The target was acetone carboxylase, or possibly a single domain of it, and the binder was an antibody Fv directed at a site made of helix, strand and loop.

Target sequence: MTAPVCSRAGCRDAATWLVRWRNPRIHSADRRKVWSACDAHVGYLRDYLAARDFPVEVVAYESGVAS

Starting Fv: VH: EVKLVESGGGLVKLGGSLKLSCAASGFTFSKYAMSWVRQTPEKRLELVAAIDHNGGKTYYPDTVKGLFTISRDNAKNTLYLQMSRLKSEDTALYYCTRGLGKSYRVNIFDYWGQGTSVTVSS VL: DIVLTQSTSSLSASLGDRVTITCRASQDVDGFLSWYQQRPDGTVKLLIYYAIKLNSGVPSRFSGSGSGTDYSLTITNLEQEDIATYFCQQDFFNDSPTFGGGTKLEIK

A model of the two together, with the target as the first chain:
């Protein structure tokens, strides 16, 4: 199982992080959307979501172990 | 009532400079990100600058980066756009817009002014 | 850049009609899409944000739908005041939020 690719536009690096989030204005409390991120872009994606006051959680991506 | 009133538009020569202003009222100006959106003669809308609520961070698309400067004076409730080395493609109606939140990263524009017209003559 | 295509540039309908205006994105924008109304006098209002959320003060006859790359604005019970041009806009995580080309609505 290969790691997903970083979600930042134009990035082709393998993701080392998962960015879990939801939009509370339109999503139910149990909805979780996930973006993947490399080390260079995880901060960018987290800040993008946090600027909207969305709940966001960053966890390390581990192939089949912890995510 | 939220109100945004742009001024400073006009006719300017190629290569010239112009500074636009936007007077804001009816809300706590310093709590909101602000932006400039222009509409070309072809009616296309383009974001040209955005600024955080406190002026700390700005955003420009590549088309105007290094040529336009957005700024704000929160004591005067005024947003500015300094335009330099103007080109014919900068001819447009320039709208002042309020963002939905404090960050320039949230490009949802819940209030718009009437716009101020800029014509760049060759 | 994410290109938003509003395939219909002009649309005619009758008072009381239901119309749907579409917006297609060149890549998934994950619901980070807004709709604006520009009236003939140039006044612009935010109608819908996050694809489906109705902005405060906007009549409930306006609604948004869609996901991924395909989004729609639906207007029911068309009224004279709905004569306007409608723009979609995305602010997905790129450096330049972009707008669609607009769909001009006229009433017969």

The site combined an aromatic-rich patch (W21, W35, Y44, Y48, F54) with basic residues (R8, R25, K33, R52) and a loop running through S7 and A9. Binder residues here carry VH or VL, and unprefixed residues are the target's. Numbering is sequential along each chain, not an antibody scheme. Structures were predicted and binding was inferred from them, with nothing measured. Each trial was made on the working design, the best one up to that point, and compared with it.

Trial 1 was VL F93L, in CDR-L3, and with it the binder was expected to bind about as tightly. The phenylalanine had rested against S7, R8, W35, Y44, L45 and Y48. Leucine kept only W35, L45 and Y48, and its backbone hydrogen-bonded to Y48, while VH R105 slipped off D47 and A51. The ring's wider reach apparently offered little over leucine. The swap was not kept.

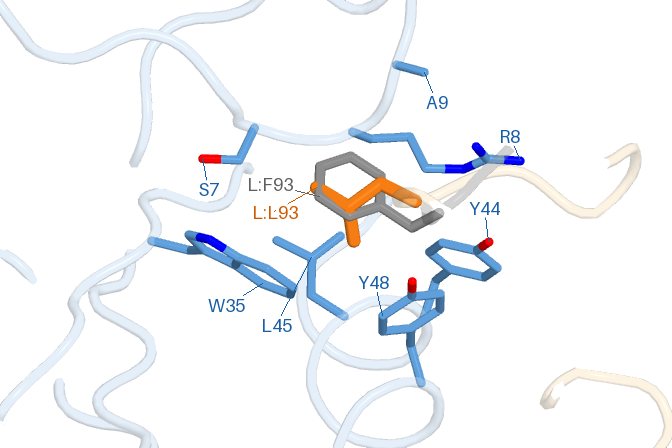
VL F93L near S7, R8, W35, Y44, L45 and Y48, with the old side chain gray, the new one orange and target residues blue. The close-ups each come from a single predicted structure, whose polar contacts are dashed; the description keeps to bonds found in a majority of the models.

Trial 2, VL D91Y/F93A, was a large improvement in predicted binding. VL Y91 gave up the aspartate's salt bridge and backbone bond to R52 but kept the backbone bond to Y48. VL A93 still touched W35, and its main chain now hydrogen-bonded to R8, Y48 and the backbone of A9. R52 found new partners in VL Y50 and the VH V106 backbone. A smaller side chain may have let CDR-L3 settle closer to the target, though the two swaps were not tested apart. This became the working design.

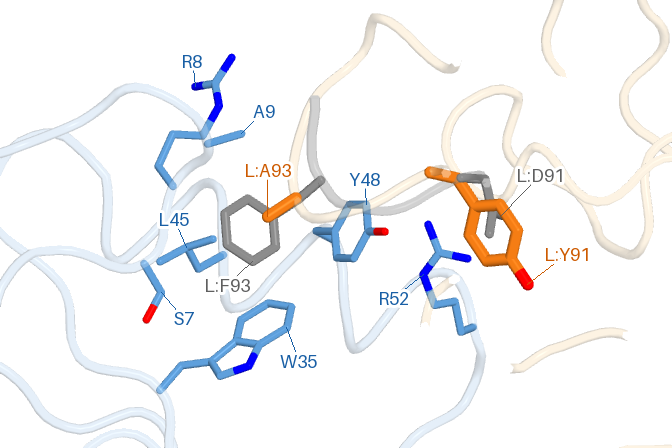
VL D91Y/F93A with R8, A9, W35, Y48 and R52.

In trial 3, the VL F92Y variant was computed to be a roughly equivalent binder. Tyrosine lay against A9 and W35 as phenylalanine had, and its hydroxyl reached the S7 backbone. A main-chain bond to Y48 appeared at VL Y92 as one disappeared at VL A93, so the changes may have evened out. The working design stayed as it was.

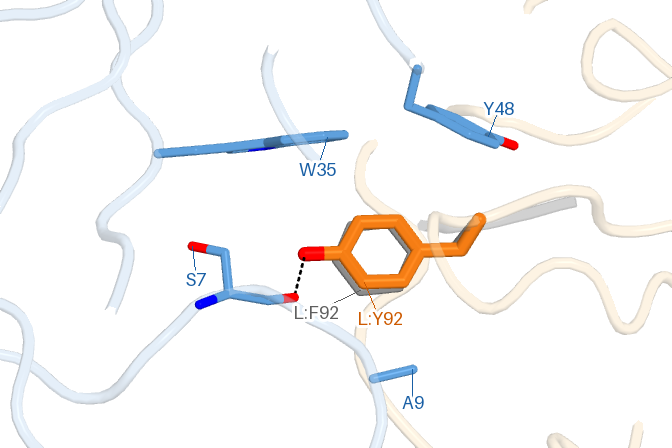
VL F92Y beside S7, A9, W35 and Y48.

Trial 4 carried VH R105K/VL D30G and fell far short of the working design in predicted binding. VH R105, in CDR-H3, had leaned on Y44 and bonded to R52 through its backbone. VL D30, in CDR-L1, had formed a salt bridge with K33 and a hydrogen bond with W35, which a glycine side chain cannot supply. The variant could not be placed reliably on the target, so that explanation remained tentative. Both swaps were dropped.

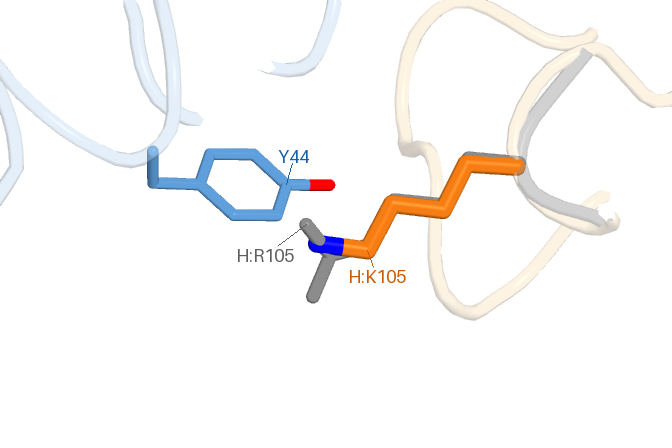
VH R105K near Y44, overlaid on the earlier design's pose.

For trial 5, VH S103D/VL F92Y, predicted binding went up. In CDR-H3, serine had only grazed A51, whereas aspartate packed against it. VL Y92 again bonded to the S7 backbone, while VH R105 left Y44 and VL A93 lost its bonds to R8 and Y48. Since VL F92Y alone had been neutral, the gain seemed to need the aspartate, alone or with the tyrosine. An acid might suit this basic site, but no salt bridge was seen at that position. Both swaps were carried forward.

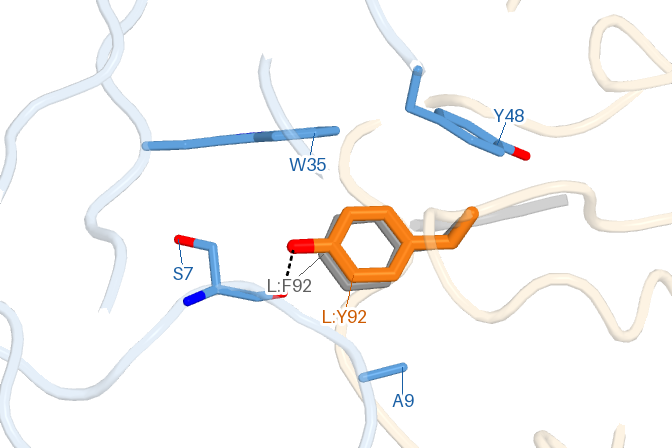
VL F92Y with S7, A9, W35 and Y48.

With VL Y91E/Y92M, in trial 6, the binder was expected to bind much less tightly. Glutamate restored a salt bridge to R52, but methionine held only W35, losing the tyrosine's contacts with S7, A9 and Y48. The backbone bond between VL A93 and A9 also went, as did that from VH V106 to R52. The charge pair evidently did not make up for these losses, and the variant was set aside.

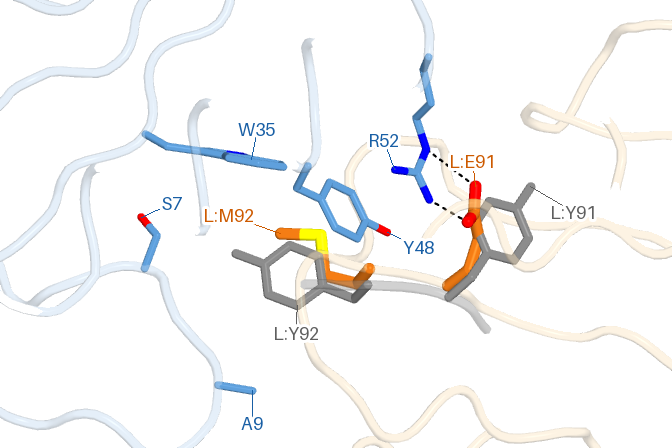
VL Y91E/Y92M among S7, A9, W35, Y48 and R52.

Trial 7, VL Y92I/A93F, was a large step backward in modelled binding. Isoleucine retained the backbone bond to Y48 but no longer met S7, A9 or W35. The returning phenylalanine spread over S7, R8, W35, L45 and Y48, yet its main chain no longer paired with A9. Broad hydrophobic contact looked like a poor exchange for the close fit to that loop. Neither swap was kept.

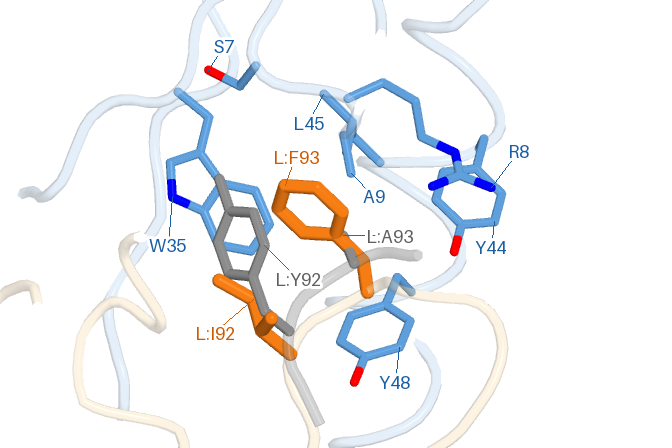
VL Y92I/A93F with S7, R8, A9, W35, Y44 and Y48.

In trial 8, the VL N94G variant was predicted to be a stronger binder. Asparagine had touched A9. Glycine gave that up and kept the backbone bond to Y44, while neighbouring VL Y92 now packed against S7. Less bulk, or glycine's greater backbone freedom, may have eased the fit of CDR-L3. The swap joined the working design.

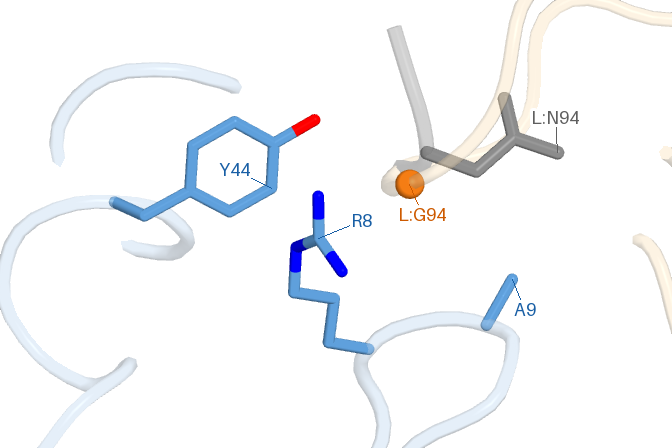
VL N94G near R8, A9 and Y44.

Trial 9 carried VH V106Q, in CDR-H3, and about matched the working design in computed binding. Like valine, glutamine lay against R52 and bonded to it through the main chain. Its amide added a hydrogen bond to the A51 backbone, perhaps worth little more than the bonds to water it replaced. Valine was retained.

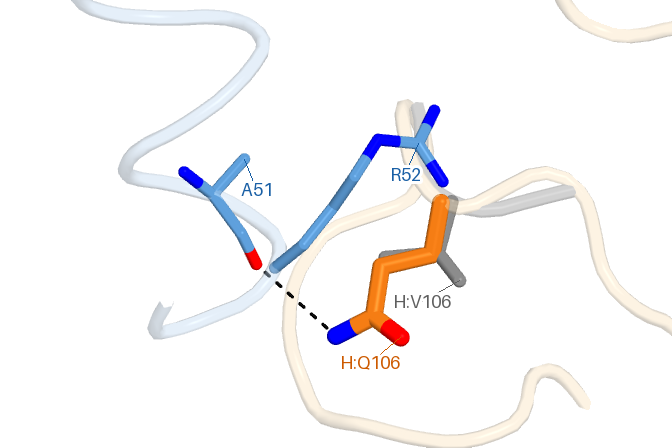
VH V106Q beside A51 and R52.

For trial 10, VL F32V/G94W, predicted binding dropped sharply. VL F32, in CDR-L1, had nestled among W21, W35, Y48, R52 and F54, a space valine is probably too short to fill. Tryptophan meanwhile put the largest side chain where there had been none. Either could have been responsible, and the model found no dependable pose to show which. The pair was dropped.

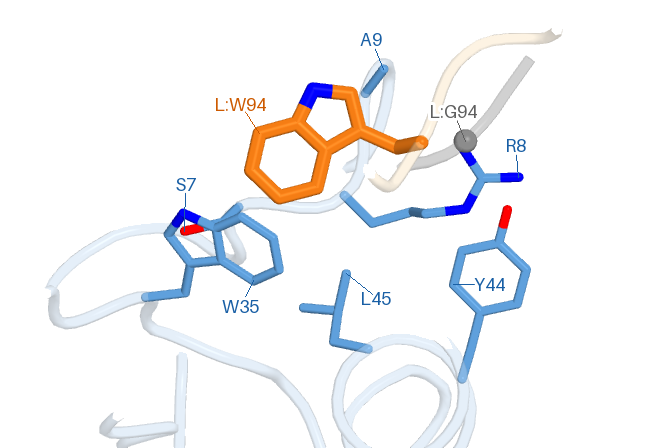
VL G94W with S7, R8, A9, W35, Y44 and L45.

With VL I52L/Y92S, in trial 11, the binder was expected to bind far more weakly. In CDR-L2, leucine met I26 just as isoleucine had. Serine, however, lost the tyrosine's hold on S7, A9 and W35 and merely brushed Y48. The VL D30 salt bridge to K33 and the VL Y49 bond to R25 also disappeared. The missing ring was the likelier cause, although it was not isolated. Neither swap went forward.

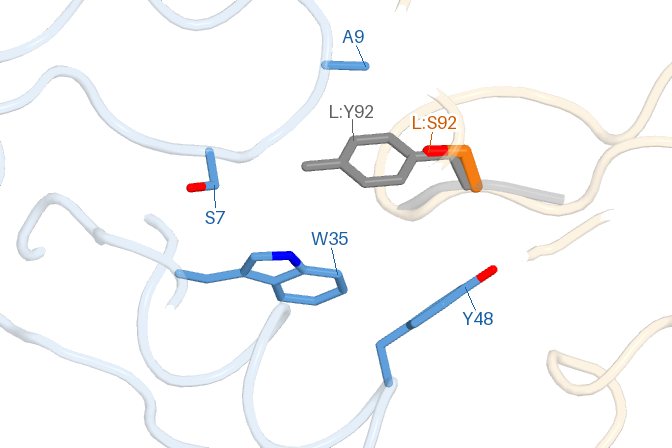
VL Y92S near S7, A9, W35 and Y48.

Trial 12, VL Y92W, was a major setback for predicted binding. Tryptophan still covered A9 and W35 but lost both the packing and the hydrogen bond at S7. As a lone swap, it showed that an aromatic ring was not enough. Phenylalanine had earlier matched tyrosine without a hydroxyl, so the indole's size and shape probably mattered as well as the lost bond. Tyrosine stayed.

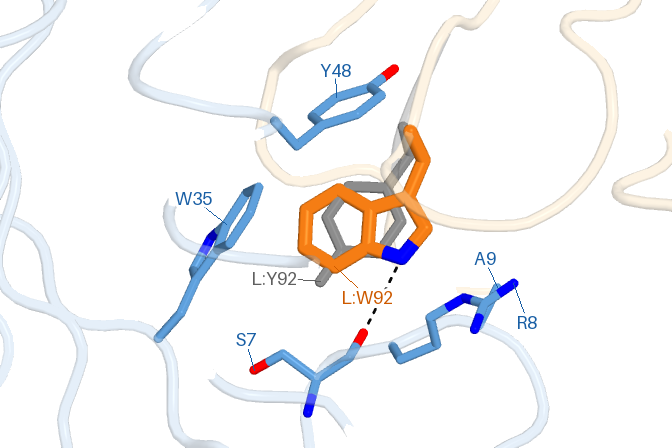
VL Y92W with S7, R8, A9, W35 and Y48.

In trial 13, the VH R105Y/VL G94S variant was computed to be a much weaker binder. VH Y105 kept the backbone bond to R52 and added packing on Y48 and A51, and VL S94 kept the backbone bond to Y44. The losses lay elsewhere: VL Y92 parted from S7, VL Y50 from N23, and VL Y49 lost its bond to R25. The added bulk may have shifted the Fv, but the contacts did not single out either swap. Both were discarded.

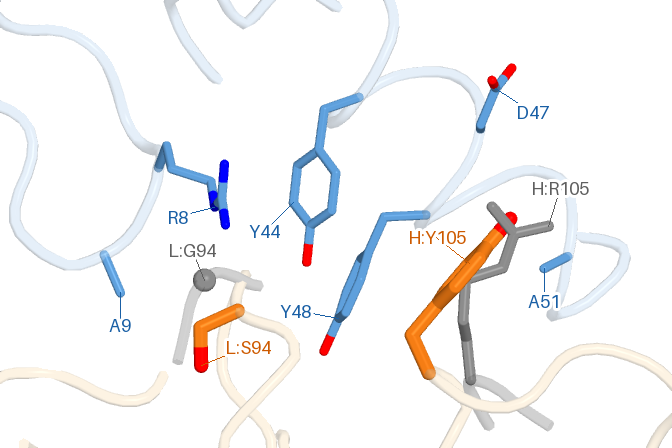
VH R105Y/VL G94S among R8, A9, Y44, Y48 and A51.

Trial 14 carried VL Y50N/A93G and did far worse than the working design in modelled binding. VL Y50, in CDR-L2, had spanned N23, R25 and F54 and hydrogen-bonded to R52, a reach asparagine lacks. Glycine removed the methyl group with which VL A93 sat against W35, Y44 and Y48. The resulting pose was too uncertain to apportion the loss, and the variant was not kept.

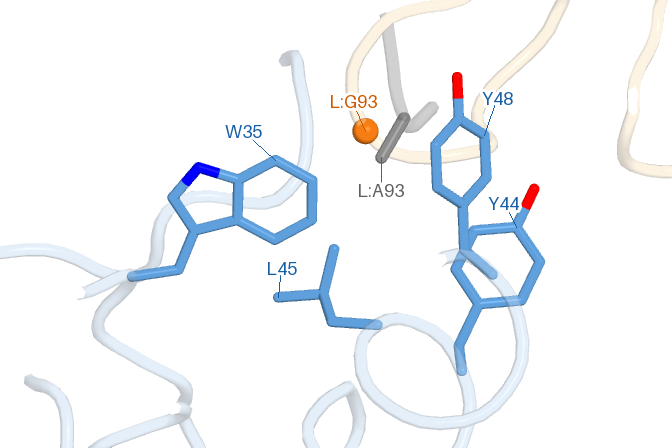
VL A93G near W35, Y44, L45 and Y48.

For trial 15, VL Y49V/Y91H, predicted binding went down. The framework residue VL Y49 had both packed on and hydrogen-bonded to R25, whereas valine made no lasting contact. VL H91 kept the backbone bond to Y48 and gained bonds to R52, but VL Y50 lost N23, R25 and its own bond to R52. The histidine's gains seemed not to offset the looser hold around R25. The working design was unchanged.

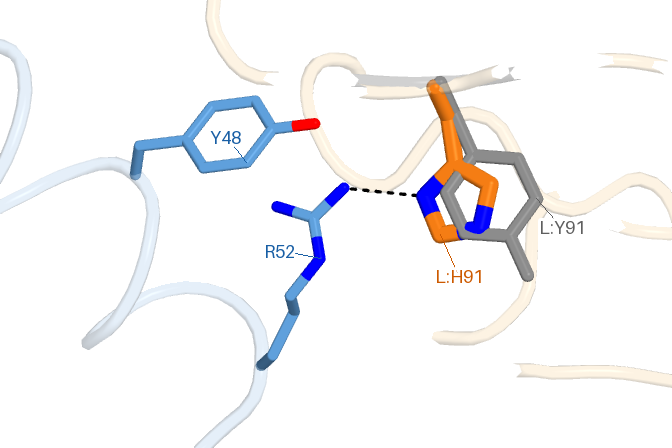
VL Y91H beside Y48 and R52.

With VL Y91R/D95S, in trial 16, the binder was expected to bind much less tightly. Arginine preserved the backbone bond to Y48 but set a positive charge close to R52. VL S95, like the aspartate before it, hardly reached A9. VL Y49 and VL Y50 lost their bonds to R25 and R52, and VL Y92 stopped packing on S7. Repulsion was a plausible cause, possibly compounded by removing an acid near a basic surface. Neither swap was retained.

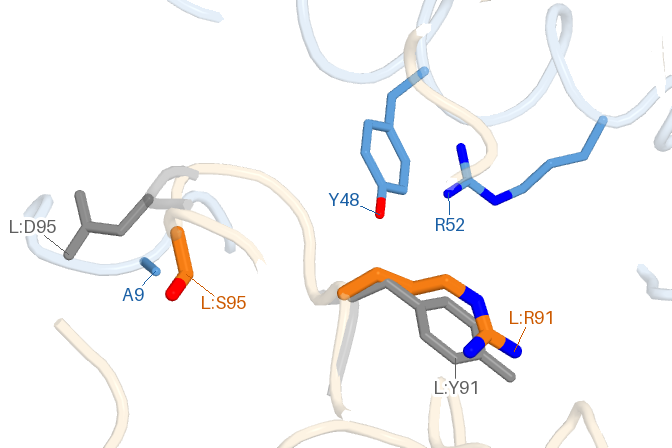
VL Y91R/D95S with A9, Y48 and R52.

Trial 17, VL A93M, was a large loss in computed binding. Methionine extended to S7, R8 and L45 but gave up the contact with Y48 and the main-chain pairing with A9. The bonds from VL Y92 to S7 and from VL Y50 to R52 went too. This single swap supported the idea that a long side chain here holds CDR-L3 away from the target loop. Alanine stayed.

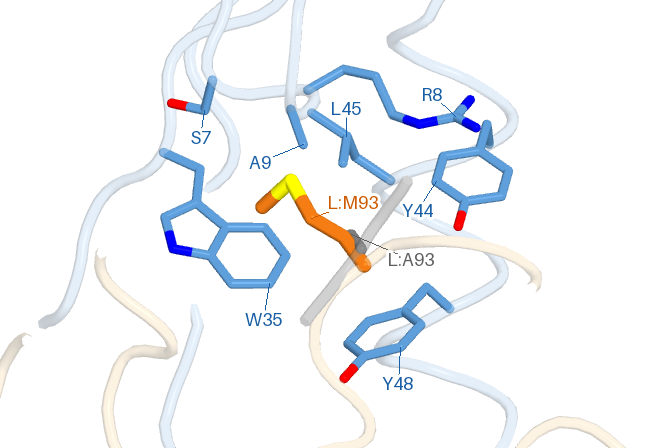
VL A93M among S7, R8, A9, W35, Y44, L45 and Y48.

In trial 18, the VH L100Y/VL Y92K variant was predicted to be a far weaker binder. VH L100, in CDR-H3, had been only at the fringe of R25. Lysine replaced the ring lying against S7, A9 and W35 with a flexible, charged chain near basic R8. That looked the more disruptive change, but no trustworthy pose emerged to confirm it. Both swaps were dropped.

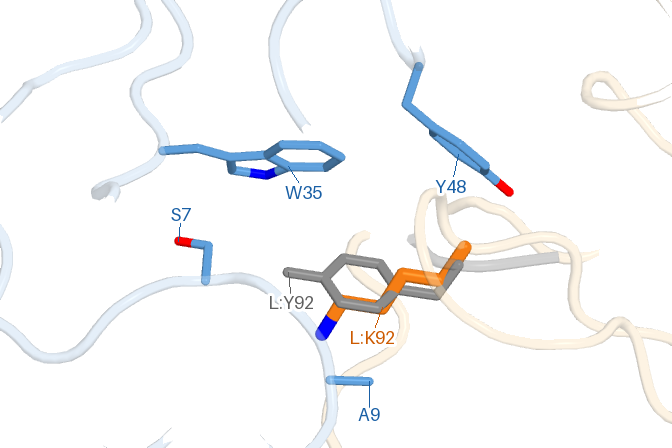
VL Y92K near S7, A9, W35 and Y48, overlaid on the earlier design's pose.

The best design overall was the one from trial 8, carrying VH S103D and VL D91Y/F92Y/F93A/N94G. It was predicted to bind far better than the starting Fv, with a confidently modelled interface.

Final Fv: VH: EVKLVESGGGLVKLGGSLKLSCAASGFTFSKYAMSWVRQTPEKRLELVAAIDHNGGKTYYPDTVKGLFTISRDNAKNTLYLQMSRLKSEDTALYYCTRGLGKDYRVNIFDYWGQGTSVTVSS VL: DIVLTQSTSSLSASLGDRVTITCRASQDVDGFLSWYQQRPDGTVKLLIYYAIKLNSGVPSRFSGSGSGTDYSLTITNLEQEDIATYFCQQYYAGDSPTFGGGTKLEIK

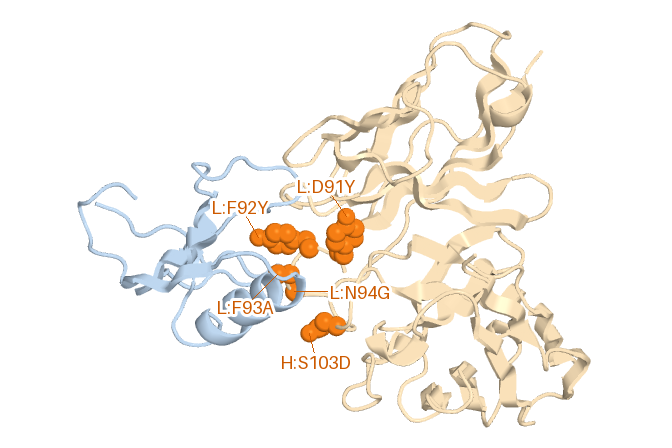
The whole final complex, with the target pale blue, the binder pale orange and side chains that differ from the start as orange spheres.

Against this target, the predictions favored a CDR-L3 that lay close to the S7 to A9 loop and bonded through its main chain. That meant tyrosine at VL 92 against S7, A9 and W35 (phenylalanine matched it in one comparison), alanine at VL 93 and glycine at VL 94. Tyrosine was also the favored residue at VL 91, though it was only ever changed alongside another position.

Around that core, the best models kept VL F32 in the aromatic patch, VL Y49 and VL Y50 against R25, a hydrophobic side chain at VL 52 on I26, and acidic VL D30 paired with K33. Support for these came from contacts and combined swaps only. In VH, the predictions favored aspartate at 103 and backbone bonds from 105 and 106 to R52, with valine or glutamine equally acceptable at 106.

The clearest things to avoid were tryptophan at VL 92 and methionine at VL 93. Combined swaps also argued against non-aromatic residues at VL 92, positive charge beside R52, and shrinking the aromatic side chains at VL 32, 49 and 50. An extra salt bridge or wider packing did not improve predicted binding when it came at the expense of the fit to S7 and A9.